# Changes to a minibinder for a Streptomyces transcriptional repressor

A tyrosine stands out on one helix of the target site, with a leucine and a serine a turn away and an arginine-rich stretch of strands and loop nearby. The target is a transcriptional repressor, or possibly one domain of it, from an unclassified Streptomyces. The binder has 86 residues.

Target sequence: MRSEPVGAEFRPQLADARAELTAESGPDCVPRFTRQQEIVLQALHDMGVFASAQELLRFLSGQGLRVSLSTVYRTIGTLERLRLVDVVRDDRGERWYRPRSGEGHRHYLMCRECGHGVPIPAESFEEWLAVIERQHGFAEVRHTFDLVGLCGSCSGTRTSAS

Starting binder sequence: NPVSPDETRAERMRVVEREIDRLLEAMDEEDEDEDDEWFAEEVDRFIRAFLRAIKNPGSGGGFDFSNPESFEEFLAMAEELLEARR

Co-folded model of the target and the binder:
Amino acid sequence: MRSEPVGAEFRPQLADARAELTAESGPDCVPRFTRQQEIVLQALHDMGVFASAQELLRFLSGQGLRVSLSTVYRTIGTLERLRLVDVVRDDRGERWYRPRSGEGHRHYLMCRECGHGVPIPAESFEEWLAVIERQHGFAEVRHTFDLVGLCGSCSGTRTSAS
Amino acid sequence: NPVSPDETRAERMRVVEREIDRLLEAMDEEDEDEDDEWFAEEVDRFIRAFLRAIKNPGSGGGFDFSNPESFEEFLAMAEELLEARR
């Protein structure tokens, strides 16, 4: 028997994000989030799925907040540089965002319809990349590897009916 | 060395994204003048045009990053906005 509290019991909070940044940056770096950063992080957390900037803007508008697209873009960009959000590109190249909920390098499988996304284990892929790097004499190889498809909910009735 | 059409489009999108980052940084450098709202509105329009070009290339007279002339025209808009700010 194993019960894992996923998403329902422990949600990322601004306080938790600040504590994580303080621990990583040391005692003389105390992060202060702007009001807009707090609003965007909380919105992404509440949405619970990967969201494009326009979907985020629509969500914020639905909450009664008047925020411009350029402000959303600027805020998300800062959060990305602070490593507080993860980004996945869909097959058209549009960026989708989610609060970062852990440490380390992450790969995702994301639904192109609803933004449902799960982290995927990539140890074998990373090992294979390390072999490629050694075999060809490269160093500091960077990669982007995320998968985009349809989740069971978005594909279930059509796939099952066939 | 030839590049596929998809790789060319992806590269152009990344170039435009870097220009968007430059525009967004320019928004942070303003300080005393309330007229800075015009710049924020122009950047907002630029980003919307970028996203439209991704979702529906060329539709409604919009931009198409697969078309080099359209791409260069879009970049020129970003440079004009940056110049007007500085």
């Amino acid at each position: 028997m194993r019960s894992e509290p996923v998403g329902a019991e422990f949600r990322p909070q601004l306080a938790d994000a600040r504590a994580e940044l303080t621990a990583e940056s040391g005692p003389d770096c105390v992060p202060r989030f702007t009001r807009q950063q707090e609003i965007v992080l909380q919105a992404l957390h509440d949405m619970g799925v990967f969201a494009s900037a326009q979907e985020l803007l629509r969500f914020l508008s639905g909450q009664g907040l008047r925020v411009s697209l350029s402000t959303v873009y600027r805020t998300i960009g800062t959060l990305e540089r602070l490593r507080l959000v993860d980004v996945v590109r869909d097959d058209r190249g549009e960026r989708w965002y989610r609060p970062r909920s852990g440490e380390g390098h992450r790969h995702y499988l994301m639904c192109r319809e609803c933004g449902h996304g799960v982290p995927i284990p990539a140890e074998s892929f990373e090992e294979w990349l390390a072999v490629i790097e050694r075999q060809h004499g490269f160093a500091e190889v960077r990669h982007t590897f995320d998968l985009v498809g349809l989740c069971g909910s978005c594909s279930g009735t059509r796939t099952s009916a066939s | 060395n030839p590049v596929s059409p998809d790789e060319t489009r992806a590269e152009r999108m990344r170039v435009v994204e870097r220009e968007i980052d430059r525009l967004l940084e320019a928004m942070d450098e303003e300080d005393e003048d309330e007229d800075d709202e015009w710049f924020a509105e122009e950047v907002d329009r630029f980003i919307r045009a970028f996203l439209r070009a991704i979702k529906n290339p060329g539709s409604g007279g919009g931009f198409d990053f697969s078309n080099p002339e359209s791409f260069e025209e879009f970049l020129a808009m970003a440079e004009e906005l940056l110049e007007a700010r500085r």

All structures and outcomes here are computed, and none is measured in a laboratory.

At the start, binder helix 1 runs from the target's Arg92 and Gly93, past Arg89 and Arg95, to Arg74. Helix 2 lies against the target's Leu69, Ser70, Tyr73 and Gln54. Each round changes the current lead, initially the starting design, and is compared with it.

## Round 1: Glu17→Asp/Asp28→Gln/Ile54→Ala

The predicted annotation for Glu17→Asp/Asp28→Gln/Ile54→Ala is strongly affinity-reducing. In the current lead, helix 1 forms salt bridges from Glu17 to the target's Arg89 and Arg95, and from Asp28 to its Arg74. Ile54, on helix 2, rests against target Arg92. The variant has no reliable pose, so shorter reach, lost charge and lost bulk all remain possible causes.

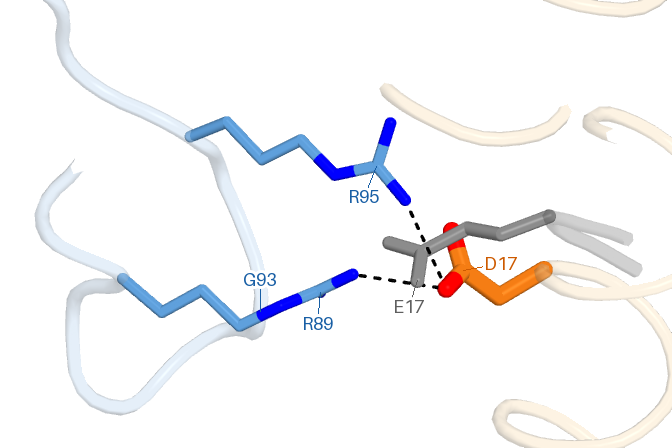
Binder Glu17→Asp near target Arg89, Gly93 and Arg95, with the old side chain gray, the new one orange and target residues blue. The close-ups each come from a single predicted structure, whose polar contacts are dashed; only those that persist from model to model count as bonds in the text.

## Round 2: Asp44→Ala/Ile54→Phe

Our model estimates that Asp44→Ala/Ile54→Phe greatly diminishes binding. Asp44, on helix 2, hydrogen-bonds to the backbone of target Leu69 and Ser70, which an alanine side chain cannot do. Phenylalanine may also be too bulky beside target Arg92. No dependable placement emerges to test either idea.

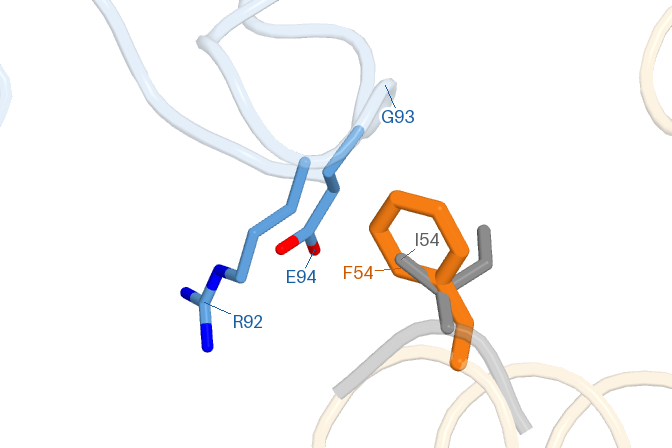
Binder Ile54→Phe, laid onto the earlier design's pose, with target Arg92, Gly93 and Glu94.

## Round 3: Ala40→Glu/Lys55→Arg

In silico, the affinity of Ala40→Glu/Lys55→Arg improves over the current lead. Both changes are on helix 2. Ala40 only grazes target Ser70, whereas Glu40 reaches a hydrogen bond with target Ser68. Arg55 keeps the lysine's hydrogen bond to target Gln54, adds one to Ser52 and forms a salt bridge with Glu94. These gains apparently outweigh its closeness to the target's positive Arg58 and Arg92, though neither change can be credited alone. The variant becomes the current lead.

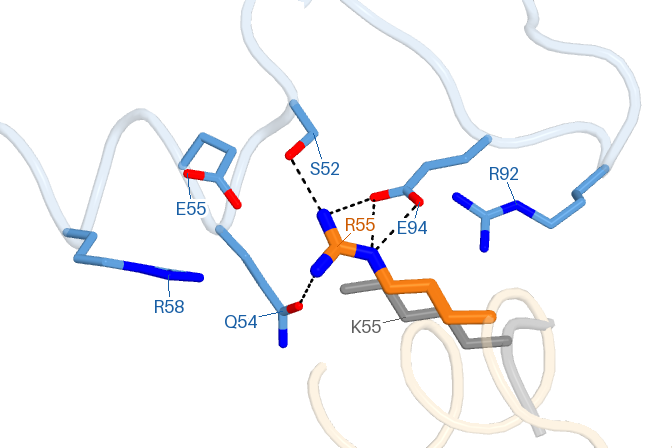
Binder Lys55→Arg among target Ser52, Gln54, Glu55, Arg58, Arg92 and Glu94.

## Round 4: Ile54→Leu/Arg86→Gln

Ile54→Leu/Arg86→Gln is annotated as affinity-neutral in the prediction. Ile54 now lies against target Arg92 and Glu94, and leucine keeps only the Glu94 contact. Position 86, at the binder's tail, has no lasting contact in either form. A similarly sized hydrophobic residue seems acceptable at 54, but the current lead stays.

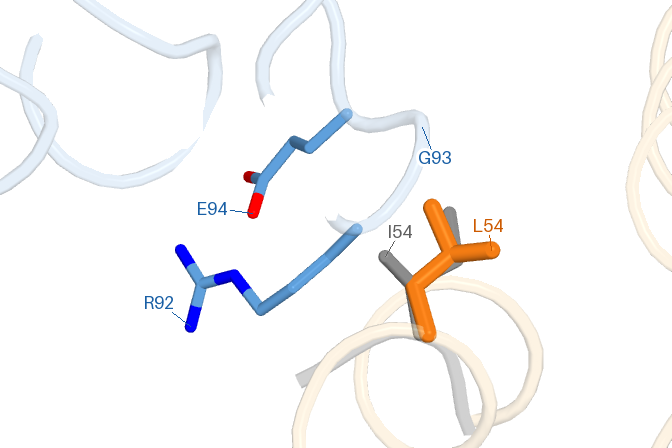
Binder Ile54→Leu beside target Arg92, Gly93 and Glu94.

## Round 5: Asp44→Ser/Ile54→Val

Our model estimates much weaker binding for Asp44→Ser/Ile54→Val, and cannot place the variant with confidence. Serine is shorter than aspartate and uncharged, so it may be a poor partner for the backbone of target Leu69 and Ser70. Valine offers less surface to target Arg92 and Glu94. As in round 2, the two positions change together and their effects cannot be separated.

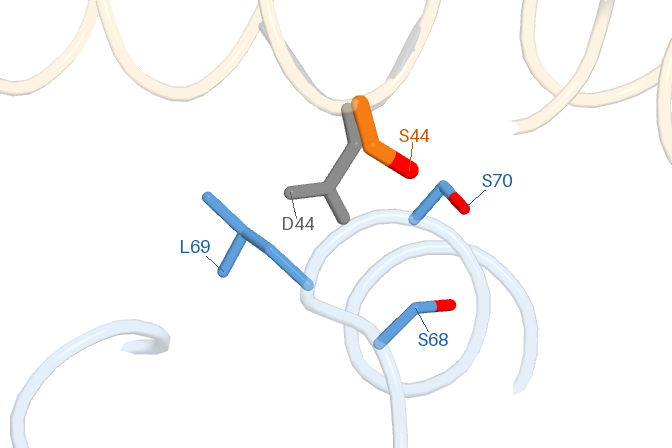
Binder Asp44→Ser, laid onto the earlier design's pose, with target Ser68, Leu69 and Ser70.

## Round 6: Met27→Leu/Leu51→Asp/Ile54→Leu

In silico, the affinity of Met27→Leu/Leu51→Asp/Ile54→Leu falls far below that of the current lead. On helix 1, position 27 trades contact with target Ser70 for Arg74. On helix 2, Leu51 lies against target Gln54, Tyr73 and Glu94. Asp51 hydrogen-bonds to Tyr73 and touches Leu69, but loses Gln54 and brings a negative charge near Glu94. Leu54 again gives up target Arg92, and binder Asp44 stops packing against target Leu69. The cost may be spread across this rearrangement.

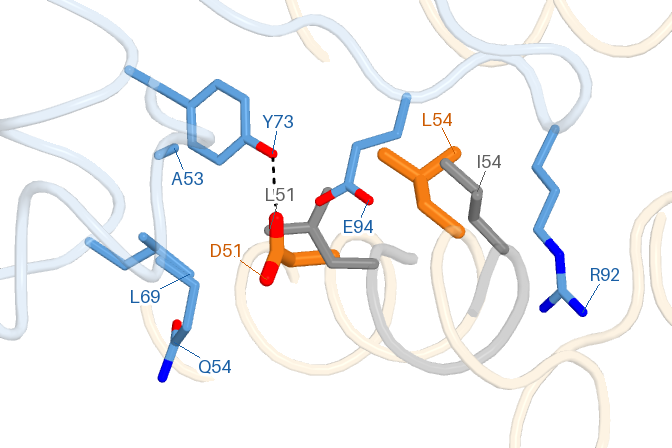
Binder Leu51→Asp/Ile54→Leu with target Ala53, Gln54, Leu69, Tyr73, Arg92 and Glu94.

## Round 7: Asp28→Glu/Asp33→Thr/Arg48→Ala

The computed annotation for Asp28→Glu/Asp33→Thr/Arg48→Ala is affinity-neutral. Glu28 preserves the salt bridge to target Arg74 and also lies along its side chain, suggesting that either acid serves here. Loop position 33 stays clear of the target. Ala48, on helix 2, gives up most of the arginine's contact with target Leu69, and binder Asp44 also loses its hold on that residue, at no evident net cost. The changes are not kept.

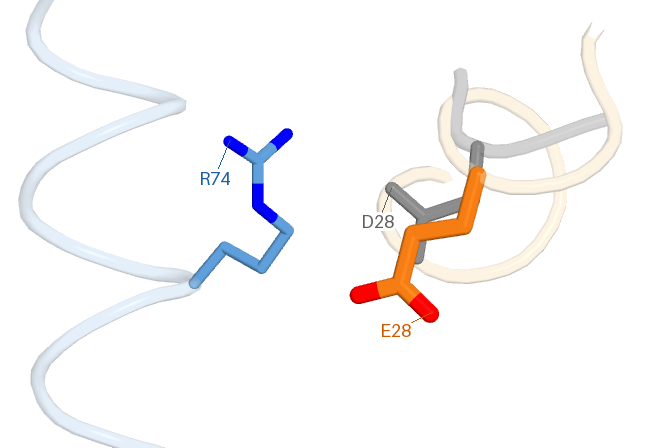
Binder Asp28→Glu beside target Arg74.

## Round 8: Glu17→Ser/Arg48→Tyr/Ile54→Leu

Our model estimates that Glu17→Ser/Arg48→Tyr/Ile54→Leu sharply diminishes binding, leaving no trustworthy pose. Leu54 is tolerated in round 4, so suspicion falls on the other changes. Serine cannot replace the salt bridges from Glu17 to target Arg89 and Arg95, and tyrosine puts a rigid ring where a flexible arginine meets target Leu69.

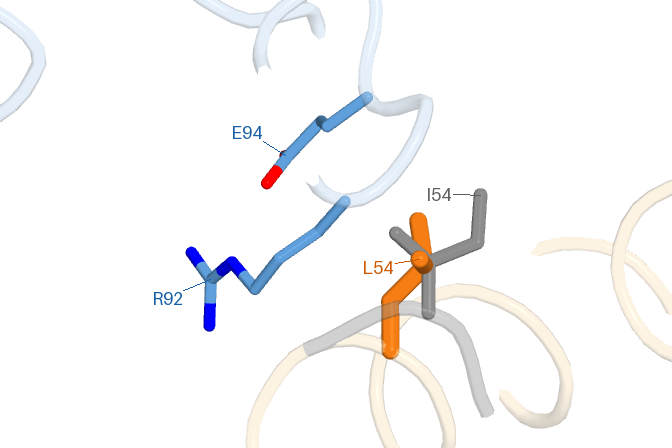
Binder Ile54→Leu with target Arg92 and Glu94.

## Round 9: Glu40→Met/Ile47→Lys

In silico, the affinity of Glu40→Met/Ile47→Lys declines steeply, and its placement is uncertain. Methionine gives up the carboxylate that hydrogen-bonds to target Ser68. Ile47, on helix 2, nestles against target Leu69, Ser70 and Tyr73, where a lysine would probably have to bury its charge.

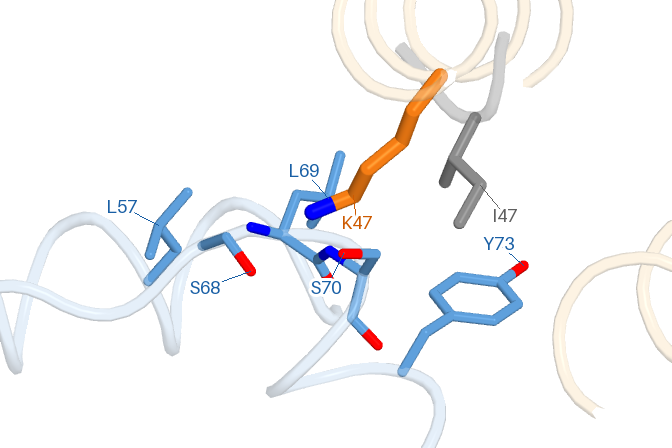
Binder Ile47→Lys, laid onto the earlier design's pose, with target Leu57, Ser68, Leu69, Ser70 and Tyr73.

## Round 10: Ile47→Leu/Leu51→Asp/Ile54→Leu

The prediction marks Ile47→Leu/Leu51→Asp/Ile54→Leu as affinity-neutral. Leu47 keeps the isoleucine's contacts with target Leu69, Ser70 and Tyr73. Asp51 now hydrogen-bonds to both Gln54 and Tyr73 of the target, perhaps offsetting its closeness to Glu94. Leu54 retains only Glu94. Since round 6 also carries Asp51 and Leu54, its large loss appears to depend on the residues at 27 and 47. The current lead stands.

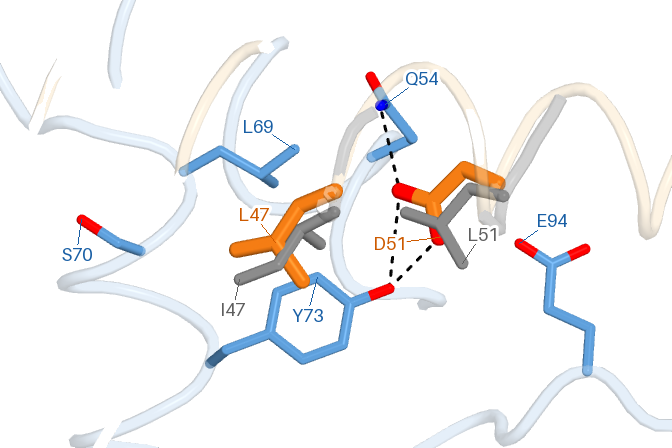
Binder Leu51→Asp/Ile47→Leu with target Gln54, Leu69, Ser70, Tyr73 and Glu94.

## Round 11: Arg9→Asp/Val43→His

Our model estimates a large loss of binding for Arg9→Asp/Val43→His and finds no convincing pose. Arg9, early in helix 1, hydrogen-bonds to the backbone of target Arg92, an interaction the short, acidic aspartate is unlikely to reproduce. Val43, on helix 2, only brushes target Ser70, but a histidine ring might crowd it.

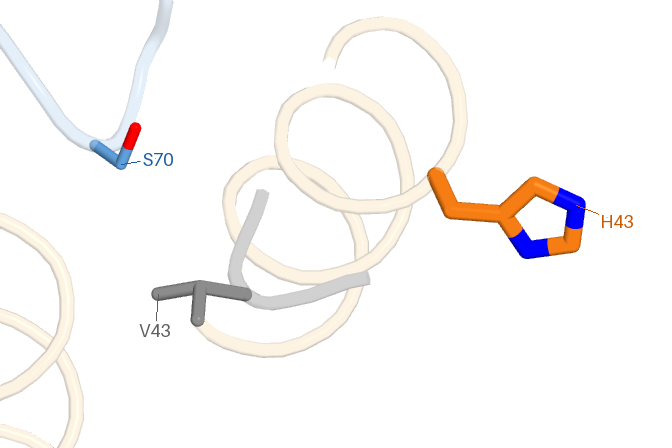
Binder Val43→His, laid onto the earlier design's pose, beside target Ser70.

## Round 12: Arg9→Tyr/Leu51→Val/Arg55→Gly

In silico, the affinity of Arg9→Tyr/Leu51→Val/Arg55→Gly drops far below that of the current lead. The variant replaces the arginine that binds the backbone of target Arg92 and shortens the side chain facing target Tyr73. Glycine removes the side-chain bonds from Arg55 to target Ser52, Gln54 and Glu94, and may loosen helix 2. With the pose unresolved, no single cause stands out.

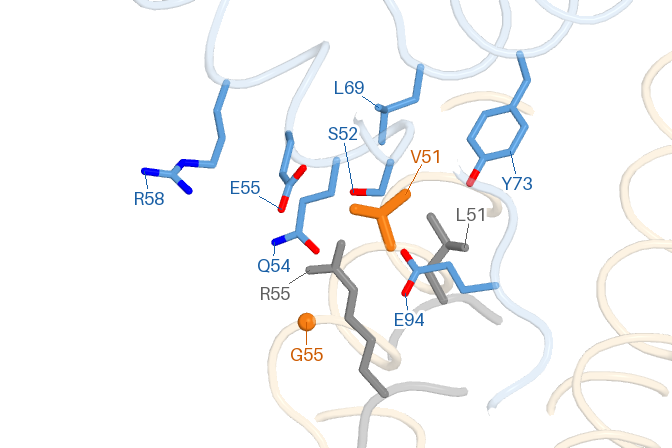
Binder Leu51→Val/Arg55→Gly with target Ser52, Gln54, Glu55, Arg58, Leu69, Tyr73 and Glu94.

## Round 13: Asp36→Ala/Leu51→Asp

The predicted annotation for Asp36→Ala/Leu51→Asp is affinity-neutral. Position 36, on helix 2, makes no persistent target contact before or after, so this is the clearest view of Asp51. It hydrogen-bonds to target Gln54 and Tyr73, while the packing of both Leu51 and binder Ile20 against Tyr73 disappears. The exchange of hydrophobic for polar contact looks about even, and it is not carried forward.

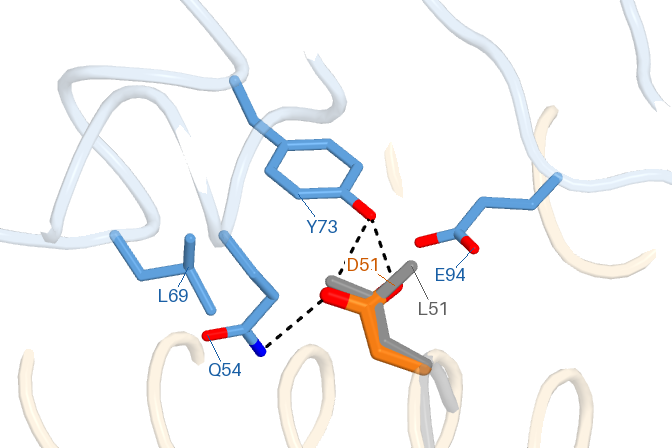
Binder Leu51→Asp with target Gln54, Leu69, Tyr73 and Glu94.

## Round 14: Phe50→Leu/Leu51→Ile/Ile54→Arg

Our model estimates that Phe50→Leu/Leu51→Ile/Ile54→Arg greatly weakens binding. On helix 2, position 50 loses its slight touch on target Tyr73, and Ile51 retains only target Gln54. Arg54 hydrogen-bonds to the backbone of target Gly93 but sits near the positive Arg89. Binder Arg9 and Met13 lose their contacts with target Arg92 and Gly93, suggesting that the new arginine displaces helix 1 from this edge.

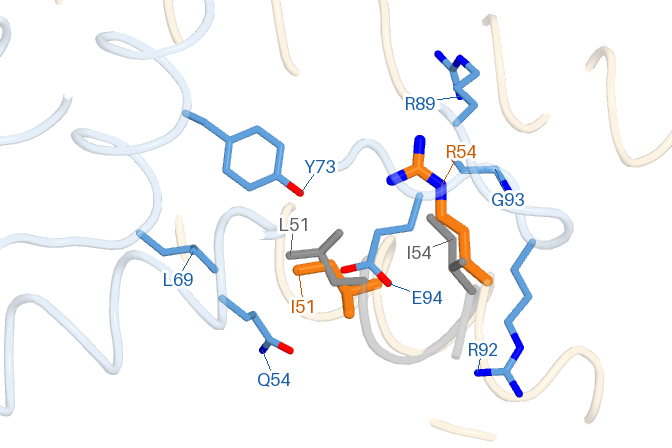
Binder Ile54→Arg/Leu51→Ile with target Gln54, Leu69, Tyr73, Arg89, Arg92, Gly93 and Glu94.

## Round 15: Arg14→Gly/Glu40→Asp/Ile47→Phe

In silico, the affinity of Arg14→Gly/Glu40→Asp/Ile47→Phe declines sharply, and the binder shifts on the target. Phe47 keeps only target Tyr73, and Asp40 leaves Ser68 for a salt bridge with Arg74. Gly14, on helix 1, loses a marginal contact with target Arg89. Binder Asp21 takes over target Arg95 from Glu17, while Arg9 and Met13 disengage. The ring at 47 may be too large for the original fit, although the other changes could contribute.

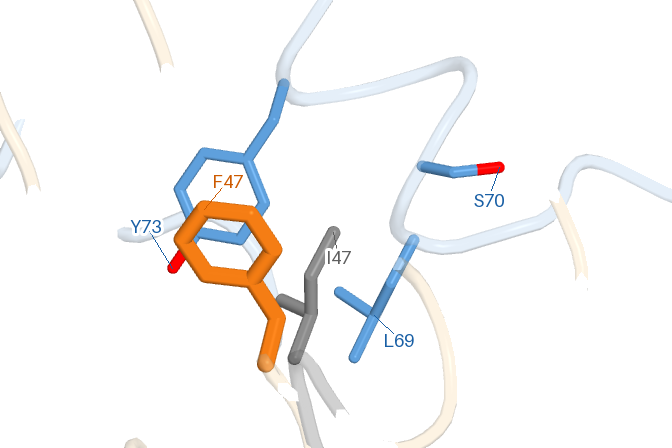
Binder Ile47→Phe with target Leu69, Ser70 and Tyr73.

## Round 16: Met13→Val/Ile47→Leu/Leu51→Asp

The computed annotation for Met13→Val/Ile47→Leu/Leu51→Asp is affinity-enhancing. On helix 1, Met13 rests on target Gly93, whereas valine only skims Gly93 and Arg89, and neighboring Glu17 now packs against target Arg95. Leu47 preserves the contacts with target Leu69, Ser70 and Tyr73, and Asp51 hydrogen-bonds to Gln54 and Tyr73. The variant differs from that of round 10 only in having Val13 and keeping Ile54, and the contacts do not settle which matters. It becomes the current lead.

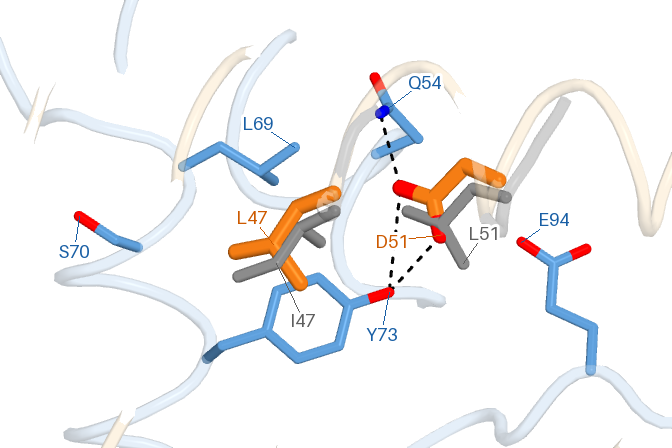
Binder Leu51→Asp/Ile47→Leu with target Gln54, Leu69, Ser70, Tyr73 and Glu94.

## The resulting design

The best design overall comes from round 16 and carries Met13→Val/Ala40→Glu/Ile47→Leu/Leu51→Asp/Lys55→Arg. Its interface is modelled with confidence, and its predicted binding is far better than that of the starting design.

Final binder sequence: NPVSPDETRAERVRVVEREIDRLLEAMDEEDEDEDDEWFEEEVDRFLRAFDRAIRNPGSGGGFDFSNPESFEEFLAMAEELLEARR

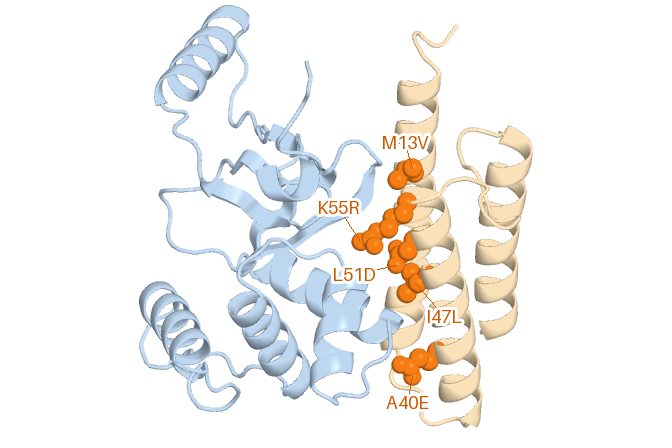
The whole final complex, with the target pale blue, the binder pale orange and side chains that differ from the start as orange spheres.

## What the target wants from a binder

On helix 1, the predictions favor acids facing the target's arginines: Glu17 for Arg89 and Arg95, and aspartate or glutamate at 28 for Arg74. Arg9 holds the backbone of target Arg92, while Leu24 covers target Tyr73 and Arg74, and Met27 meets Ser70.

On helix 2, they favor Glu40 and Asp44 as hydrogen-bond partners for the target's Ser68 to Thr71, and leucine or isoleucine at 47 against Leu69, Ser70 and Tyr73. Position 51 accepts leucine, or an aspartate that bonds to both target Gln54 and Tyr73. Position 54 suits isoleucine or leucine, and Arg55 reaches target Ser52, Glu55 and Glu94.

The predictions disfavor variants that replace Arg9, Glu17 or Asp44, put lysine or phenylalanine at 47, or make position 54 smaller, aromatic or charged. Each of these comes with other changes, so the individual warnings remain inferences.